# Comparing nanobody variants against a Weeksellaceae peptidase M56 domain-containing protein

The surface this nanobody covers on its target, a peptidase M56 domain-containing protein from Weeksellaceae, is built from helices and neighboring loops, with aromatic and aliphatic side chains lying among charged ones. All structures and binding effects described here are computed, and none has been measured.

Target sequence: MIIIWQWLLKNTKISGITLYPFILLRSPELRRNRILLNHEKIHLRQQLELLIVLFYVWYILEYLYWYLRLGNAHRAYQSISFEREAFSYEHDFNYLRKRKIWGFRKFIGKQAGA

Starting nanobody: DVQLVESGGGLVQPGGSLRLSCAASGFTSDISSLSWFRQAPGKEREFIGAITLLVDETYYADSEKGRFTISRDNSKNTLYLQMNSLRPEDTAVYYCAARRFSSYPYDYYYGYWGQGTLVTVSS

The predicted pose of the binder on its target:
Amino acid sequence: MIIIWQWLLKNTKISGITLYPFILLRSPELRRNRILLNHEKIHLRQQLELLIVLFYVWYILEYLYWYLRLGNAHRAYQSISFEREAFSYEHDFNYLRKRKIWGFRKFIGKQAGA
Amino acid sequence: DVQLVESGGGLVQPGGSLRLSCAASGFTSDISSLSWFRQAPGKEREFIGAITLLVDETYYADSEKGRFTISRDNSKNTLYLQMNSLRPEDTAVYYCAARRFSSYPYDYYYGYWGQGTLVTVSS
Repeated sequence: MIIIWQWLLKNTKISGITLYPFILLRSPELRRNRILLNHEKIHLRQQLELLIVLFYVWYILEYLYWYLRLGNAHRAYQSISFEREAFSYEHDFNYLRKRKIWGFRKFIGKQAGA
Repeated sequence: DVQLVESGGGLVQPGGSLRLSCAASGFTSDISSLSWFRQAPGKEREFIGAITLLVDETYYADSEKGRFTISRDNSKNTLYLQMNSLRPEDTAVYYCAARRFSSYPYDYYYGYWGQGTLVTVSS
């Protein structure tokens, strides 16, 4: 389900964010951005597979792991397996139909920019 | 920051071929994909295709069936667009864009754009 939350999000740099079962967009024109929507739909699948709560726990633990190892918030984000999956396949609009369960696992342990 | 510079545009006759280049420089390690767009006069910017850097796969817009090929040279941080069988309707400004890995989901759009290179297809 897609929700436009312009008033709250306009003071941030967030174009879209996924909070199962919702995709929150900063503005109405972003509904036509197929790449953004596909990116967020990959996150919906990740959240569903891990029963939502486990997704957030795993996300935070991966972030802390990479932050402690790299000392840089930006690179820690770039190294999160869920984000690496989403960024890698956002242009493939057929990816979710062929995606295997836990598709993010091949990105676990891989540093961004390696 | 990343800088993108397109080159290779020009005048070409219908049925001809042209190869565009996009040189990427700066902090390229935070780029997740490189893409080509075009914008014809009076039309919206149109996605052509992209190459994702983490898995090195190319994706093309459905409308670009088989005439265009995207490739890159990892040693030179250069993206290429090979355009074959060009038609007058391919006349447009062609842009290179980079999709950024961000520590925040702020830049889901292409965060870096080149200035564009003009391609004109006419007899």

Numbering is sequential along each chain and follows no antibody scheme. In the starting model, the binder's three recognition loops share the surface: CDR1 meets target His74 and Phe87, CDR2 covers the region around target Ser88 and His91, and CDR3 stretches from target Phe87 to Lys13. Each round modifies the working design, meaning the best variant so far, and is ranked against it.

## Round 1: p.Ser102Gly

The p.Ser102Gly variant is a poorer predicted binder and is set aside. CDR3 Ser102 only grazes target His74, Tyr77 and Phe87, yet with glycine the nanobody cannot be placed reliably. Such faint contacts hardly explain the result, although glycine may make the loop too flexible.

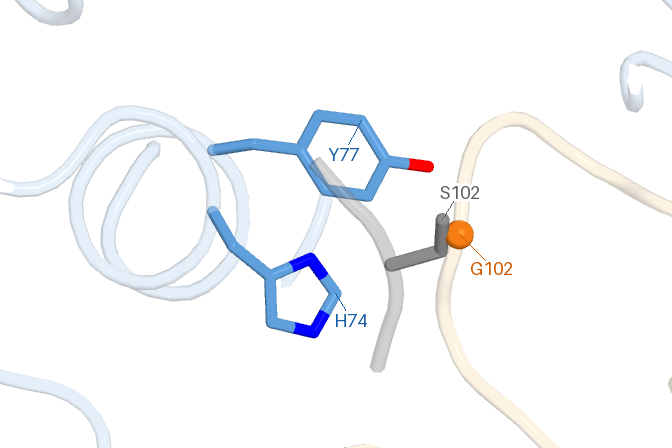
The p.Ser102Gly change beside target His74 and Tyr77, with the old side chain gray, the new residue orange and target residues blue. Throughout, dashed lines are the polar contacts of just the one model drawn; the text counts only contacts that most of the models share.

## Round 2: p.Ser103Phe/p.Tyr109Phe

With p.Ser103Phe/p.Tyr109Phe, both in CDR3, predicted affinity is higher, and this becomes the working design. Binder Ser103 touches target Tyr77, whereas Phe103 also reaches target Ile14. Binder Phe109 keeps the tyrosine's contact with target Asn33 and adds Ile35 and Leu36. Elsewhere, binder Leu54 gains target Ser88, and binder Phe101 gains target Glu83. Both new phenylalanines plausibly bury more nonpolar surface, but their contributions cannot be separated.

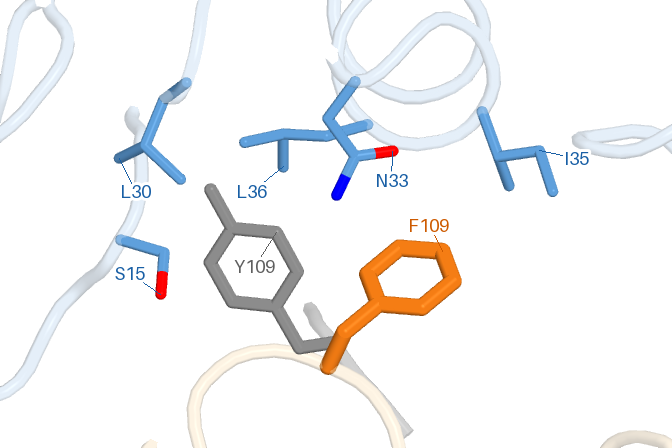
The p.Tyr109Phe change near target Asn33, Ile35 and Leu36.

## Round 3: p.Ser102Met

Predicted affinity is essentially unchanged by p.Ser102Met, so serine stays. Methionine replaces several glancing CDR3 contacts with a firmer one against target His74. Meanwhile, binder Leu54 loses target Ser88 and binder Phe103 loses target Ile14, which may cancel the gain.

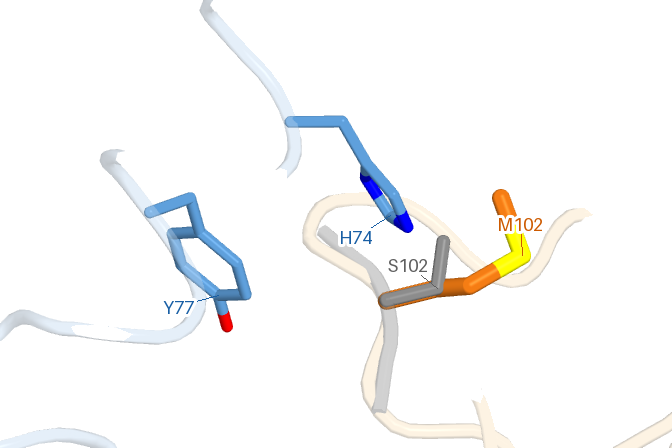
The p.Ser102Met change with target His74 and Tyr77.

## Round 4: p.Leu54Glu/p.Phe101Leu

The pair p.Leu54Glu/p.Phe101Leu is computed to be unfavorable and is dropped. CDR2 Leu54 rests against target Arg84 and Ser88, while glutamate forms a salt bridge to that arginine and touches target Phe107. In CDR3, Leu101 retains target Gln78 and Phe87 but loses the ring's contacts with target Tyr77, Glu83 and Arg84. Binder Asp30 also loses its hydrogen bond to target His74, and binder Phe109 leaves target Leu36. The new salt bridge apparently cannot repay these losses.

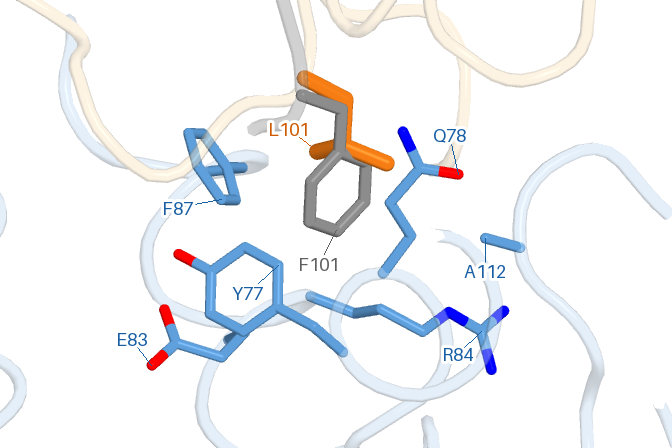
The p.Phe101Leu change among target Tyr77, Gln78, Glu83, Arg84 and Phe87.

## Round 5: p.Tyr104Ala

The p.Tyr104Ala change is computed to be roughly neutral and is not kept. CDR3 Tyr104 has no persistent target contact in this design, and alanine merely brushes target Lys13, so there seems little to lose by removing the ring.

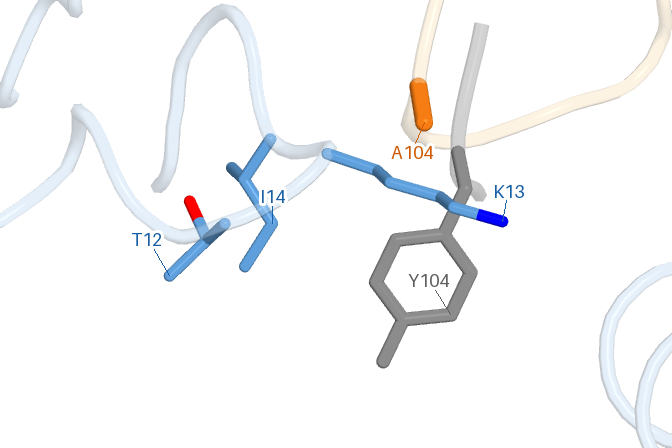
The p.Tyr104Ala change beside target Thr12, Lys13 and Ile14.

## Round 6: p.Ser29Tyr/p.Leu54Phe/p.Arg99Gly/p.Tyr110Glu

Combining p.Ser29Tyr/p.Leu54Phe/p.Arg99Gly/p.Tyr110Glu gives a far poorer predicted binder, and the working design stands. Beforehand, CDR1 Ser29 touches target Gly113, CDR2 Leu54 meets target Arg84 and Ser88, and CDR3 Tyr110 skims target Ile35 and His91. CDR3 Arg99 lies against target Phe87 and forms a salt bridge with target Glu90. The variant has no dependable binding geometry. Glycine can supply neither arginine interaction, which is one possible cause, but the other changes could also matter.

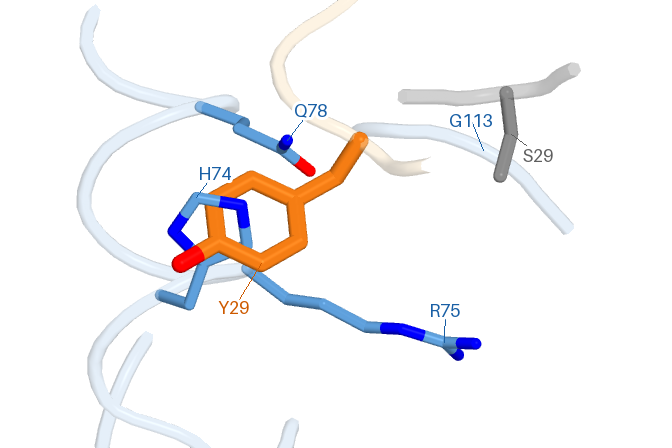
The p.Ser29Tyr change, overlaid on the earlier pose, near target His74, Arg75, Gln78 and Gly113.

## Round 7: p.Thr52Ser

The p.Thr52Ser variant is a better predicted binder and is carried forward. Both residues at this CDR2 position touch target Ser88 and hydrogen-bond to its backbone, so the local contacts do not explain the difference. Farther away, framework Glu44 gains a salt bridge to target Arg32, framework Phe47 gains target Ile35 and Phe93, and binder Glu57 no longer sits near the like charge of target Asp92. Removing the methyl group may let the nanobody settle differently.

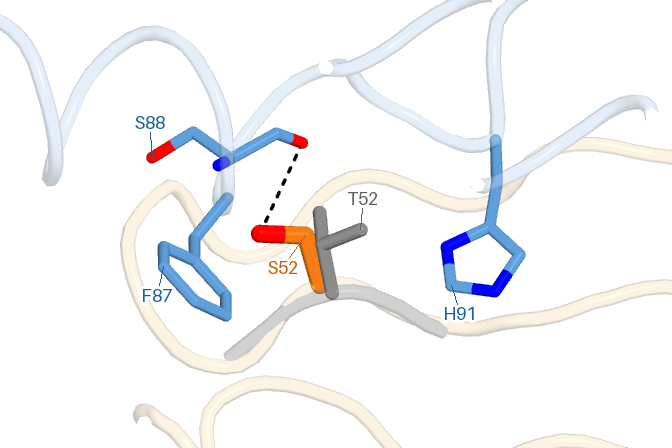
The p.Thr52Ser change with target Phe87, Ser88 and His91.

## Round 8: p.Ser32Met

Predicted affinity is much lower with p.Ser32Met, which is discarded. Either CDR1 side chain contacts target Phe87. With methionine, however, binder Asp30 loses hydrogen bonds to target His74 and Gln78, and binder Leu54 loses target Phe87, although binder Ser102 gains a backbone hydrogen bond to target Tyr77. The longer side chain probably pushes its neighbors away from their partners.

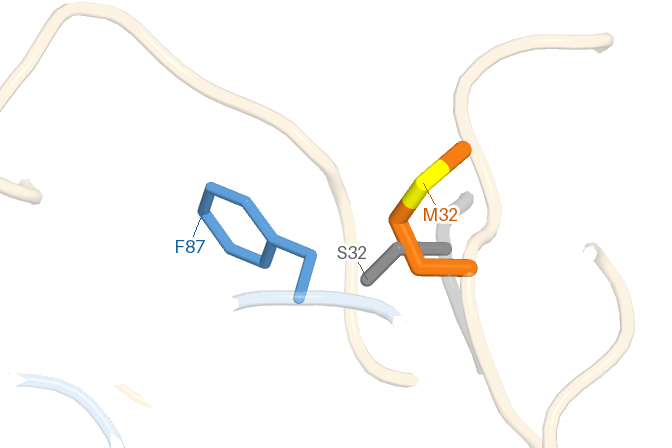
The p.Ser32Met change next to target Phe87.

## Round 9: p.Tyr110Ile

The p.Tyr110Ile variant is a comparable predicted binder, so tyrosine remains. CDR3 Tyr110 leans on target Ile35 and hydrogen-bonds to target His91, while isoleucine makes no lasting contact. Those interactions seem to contribute little overall, perhaps because water can replace the hydrogen bond.

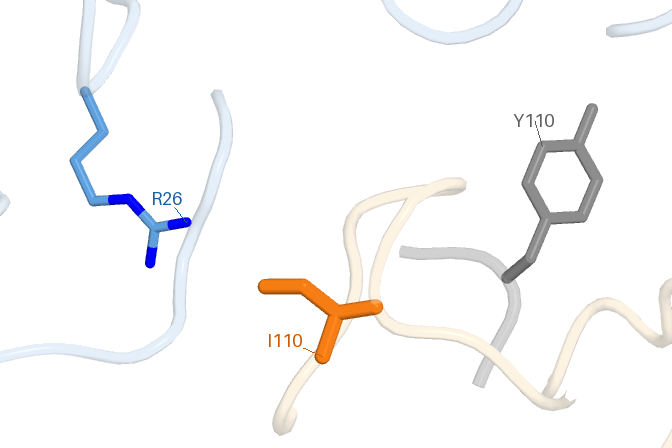
The p.Tyr110Ile change near target Arg26, with the old binder overlaid on the new pose.

## Round 10: p.Ser52Arg/p.Tyr59Trp/p.Phe109Asn/p.Tyr110Ile

The set p.Ser52Arg/p.Tyr59Trp/p.Phe109Asn/p.Tyr110Ile is computed to be strongly unfavorable and is dropped. In the working design, binder Ser52 hydrogen-bonds to the target Ser88 backbone, CDR2 Tyr59 covers target His91 and Asp92, and binder Phe109 and Tyr110 meet target Ile35. The variant's placement is too uncertain to assign contacts. Crowding in CDR2 and lost nonpolar contact at binder position 109 are reasonable suspects, since p.Tyr110Ile alone has little effect.

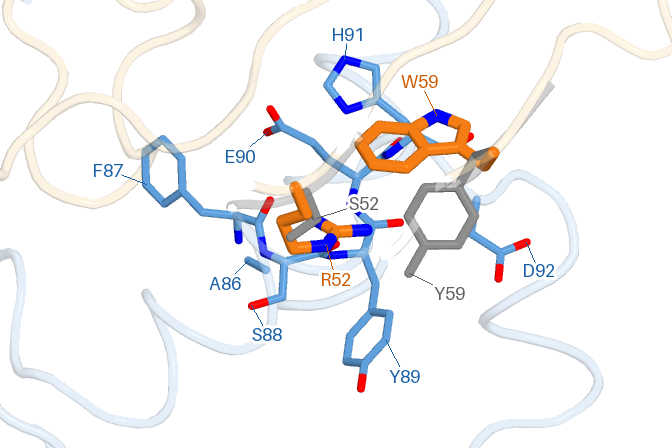
The p.Ser52Arg/p.Tyr59Trp changes, overlaid on the earlier pose, along target Ala86 to Asp92.

## Round 11: p.Ser33Ala/p.Tyr59Phe/p.Pro105Asp/p.Tyr106Asn

Together, p.Ser33Ala/p.Tyr59Phe/p.Pro105Asp/p.Tyr106Asn give a better predicted binder, which becomes the working design. CDR3 Pro105 only skims target Lys13 and Ser15. Aspartate there makes a backbone-to-backbone hydrogen bond with that lysine and bonds to both the backbone and side chain of that serine. Binder position 106 gives up its own backbone bond to target Ser15, with asparagine just grazing target Lys13 and Arg26.

CDR2 Phe59 adds target Tyr89 to His91 and Asp92, while CDR1 position 33 remains marginal. Framework Phe37 gains target Ile35, and binder Tyr104 gains target Ile14. Replacing proline supplies a backbone NH and a polar side chain, which may suit this target loop, though no single change can be credited.

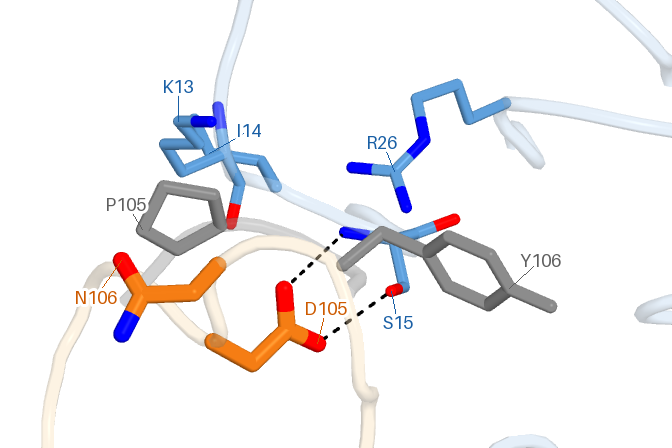
The p.Pro105Asp/p.Tyr106Asn changes near target Lys13, Ile14, Ser15 and Arg26, with the old binder overlaid on the new pose.

## Round 12: p.Asp107Tyr

With p.Asp107Tyr, predicted affinity stays about level, and aspartate is retained. CDR3 Asp107 scarcely reaches target Lys13, whereas tyrosine lies against it and makes a backbone hydrogen bond to target Arg26. Binder Tyr110 also regains target Ile35. The contacts do not explain why these additions bring no benefit.

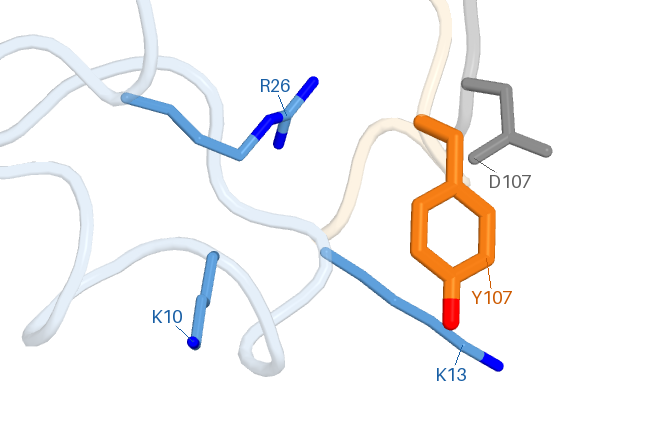
The p.Asp107Tyr change with target Lys10, Lys13 and Arg26.

## Round 13: p.Phe59Ile/p.Phe101Thr/p.Ser102Tyr/p.Asp105Leu

Predicted affinity is far lower for p.Phe59Ile/p.Phe101Thr/p.Ser102Tyr/p.Asp105Leu, so none is adopted. Binder Ile59 loses target Tyr89, and binder Thr101 keeps target Gln78 and Phe87 but loses Tyr77, Glu83 and Arg84. Binder Leu105 touches target Lys13, with only a backbone bond to target Ser15 replacing aspartate's network. Binder Tyr102 meets target His74, but CDR1 loses hydrogen bonds to target His74 and Gln78 and contact with target Phe87. As in round 4, removing the binder Phe101 ring may be part of the cost.

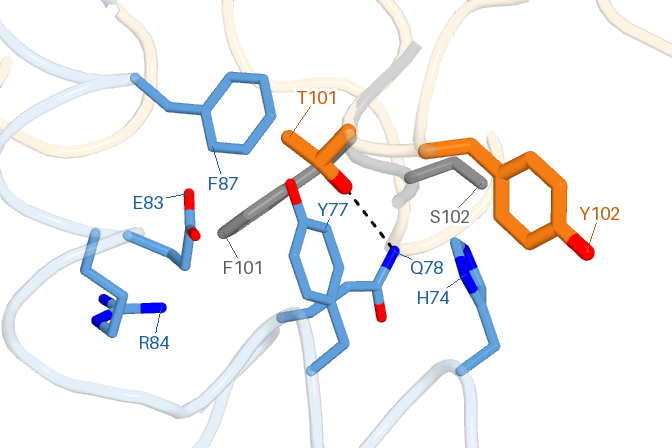
The p.Phe101Thr/p.Ser102Tyr changes among target His74, Tyr77, Gln78, Glu83, Arg84 and Phe87.

## Round 14: p.Ser29Thr/p.Ser52His/p.Ser102Met/p.Asp105Ser

The p.Ser29Thr/p.Ser52His/p.Ser102Met/p.Asp105Ser variant is a much poorer predicted binder and is set aside. Binder Thr29 lacks serine's hydrogen bond to target Arg75, and binder Ser105 keeps the backbone bond with target Lys13 but loses target Ser15. Binder Met102 again meets target His74. Binder His52 adds hydrogen bonds to target His91 and the target Phe87 backbone, yet binder Leu54 loses target Phe87 and Ser88, and framework Phe47 loses target Phe93. Histidine may be gaining its bonds at the expense of the surrounding fit.

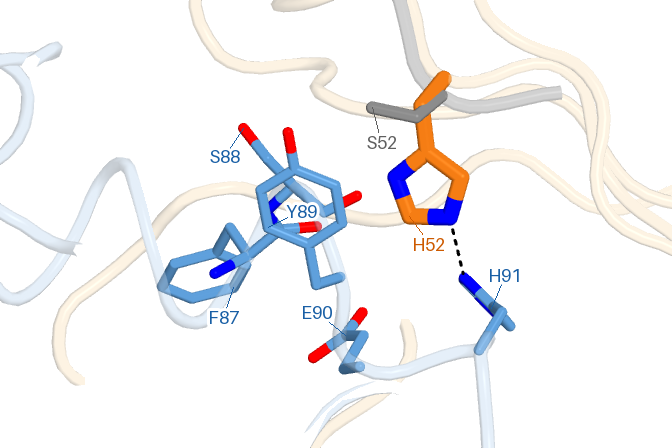
The p.Ser52His change along target Phe87 to His91.

## Round 15: p.Tyr104Gln

The computed effect of p.Tyr104Gln is about neutral, leaving the working design as it is. Glutamine keeps this CDR3 position's contact with target Lys13 but loses Ile14, while binder Tyr110 picks up target Ile35. Together with round 5, this suggests the ring is dispensable.

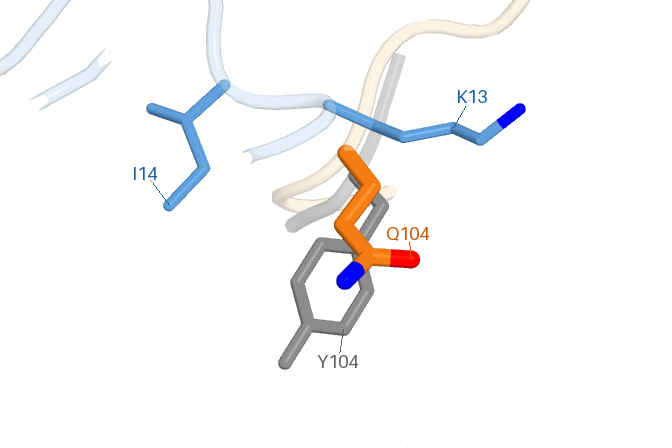
The p.Tyr104Gln change beside target Lys13 and Ile14.

## Round 16: p.Asp30Gln/p.Ser52Gln/p.Leu54Lys/p.Tyr110Ser

The combination p.Asp30Gln/p.Ser52Gln/p.Leu54Lys/p.Tyr110Ser is computed to be highly unfavorable and is not kept. CDR1 Asp30 hydrogen-bonds to target His74 and Gln78 and forms a salt bridge with target Arg75, whereas neutral glutamine only rests against the histidine. Binder Gln52 shifts its hydrogen bond from the backbone of target Ser88 to that of Phe87. Binder Lys54 loses leucine's close fit against target Arg84, Phe87 and Ser88, and binder Ser110 lets go of target His91.

Binder Ser32, Phe37 and Val55 also lose contacts. New CDR3 hydrogen bonds to target Ser15 and Gly16 apparently cannot offset the lost charge pairing and looser fit.

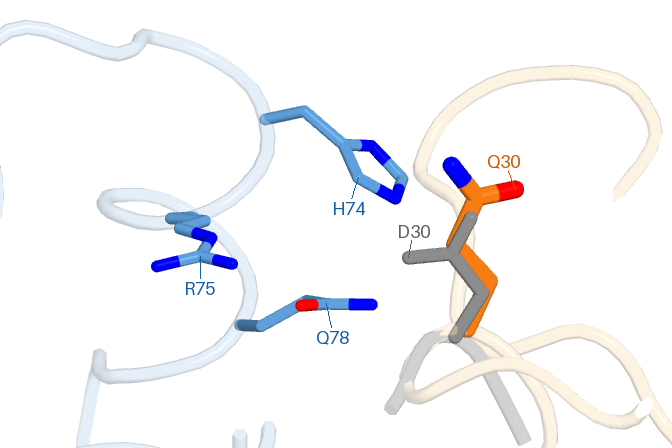
The p.Asp30Gln change with target His74, Arg75 and Gln78.

## The resulting design and what the predictions favor

The round 11 design ranks highest and is a far better predicted binder than the start. It carries p.Ser33Ala/p.Thr52Ser/p.Tyr59Phe/p.Ser103Phe/p.Pro105Asp/p.Tyr106Asn/p.Tyr109Phe, and its interface is modelled with confidence.

Final nanobody: DVQLVESGGGLVQPGGSLRLSCAASGFTSDISALSWFRQAPGKEREFIGAISLLVDETFYADSEKGRFTISRDNSKNTLYLQMNSLRPEDTAVYYCAARRFSFYDNDYFYGYWGQGTLVTVSS

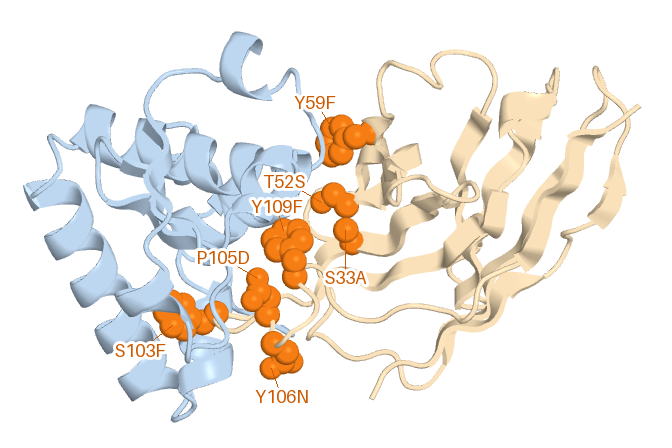
The whole final complex, with the target pale blue, the binder pale orange and side chains that differ from the start as orange spheres.

The predictions favor a binder that surrounds target Phe87 with Phe101, Leu54, Arg99 and a small Ser32. Binder phenylalanines extend that coverage, with position 103 against target Ile14 and Tyr77, 109 against target Ile35 and Leu36, and 59 against target Tyr89 and His91. The favored polar pairings are binder Asp30 with target His74, Arg75 and Gln78, binder Arg99 with target Glu90, binder Ser52 with the target Ser88 backbone, and binder Asp105 with target Lys13 and Ser15. Most of these preferences are inferred from grouped changes, while those at binder positions 32 and 52 have support from single ones.

Binder positions 104, 107 and 110 tolerate the replacements tested individually. The predictions argue against methionine at binder position 32 and glycine at 102 and, less directly, against large side chains at 52, charged ones at 54 and loss of the aromatic ring at 101.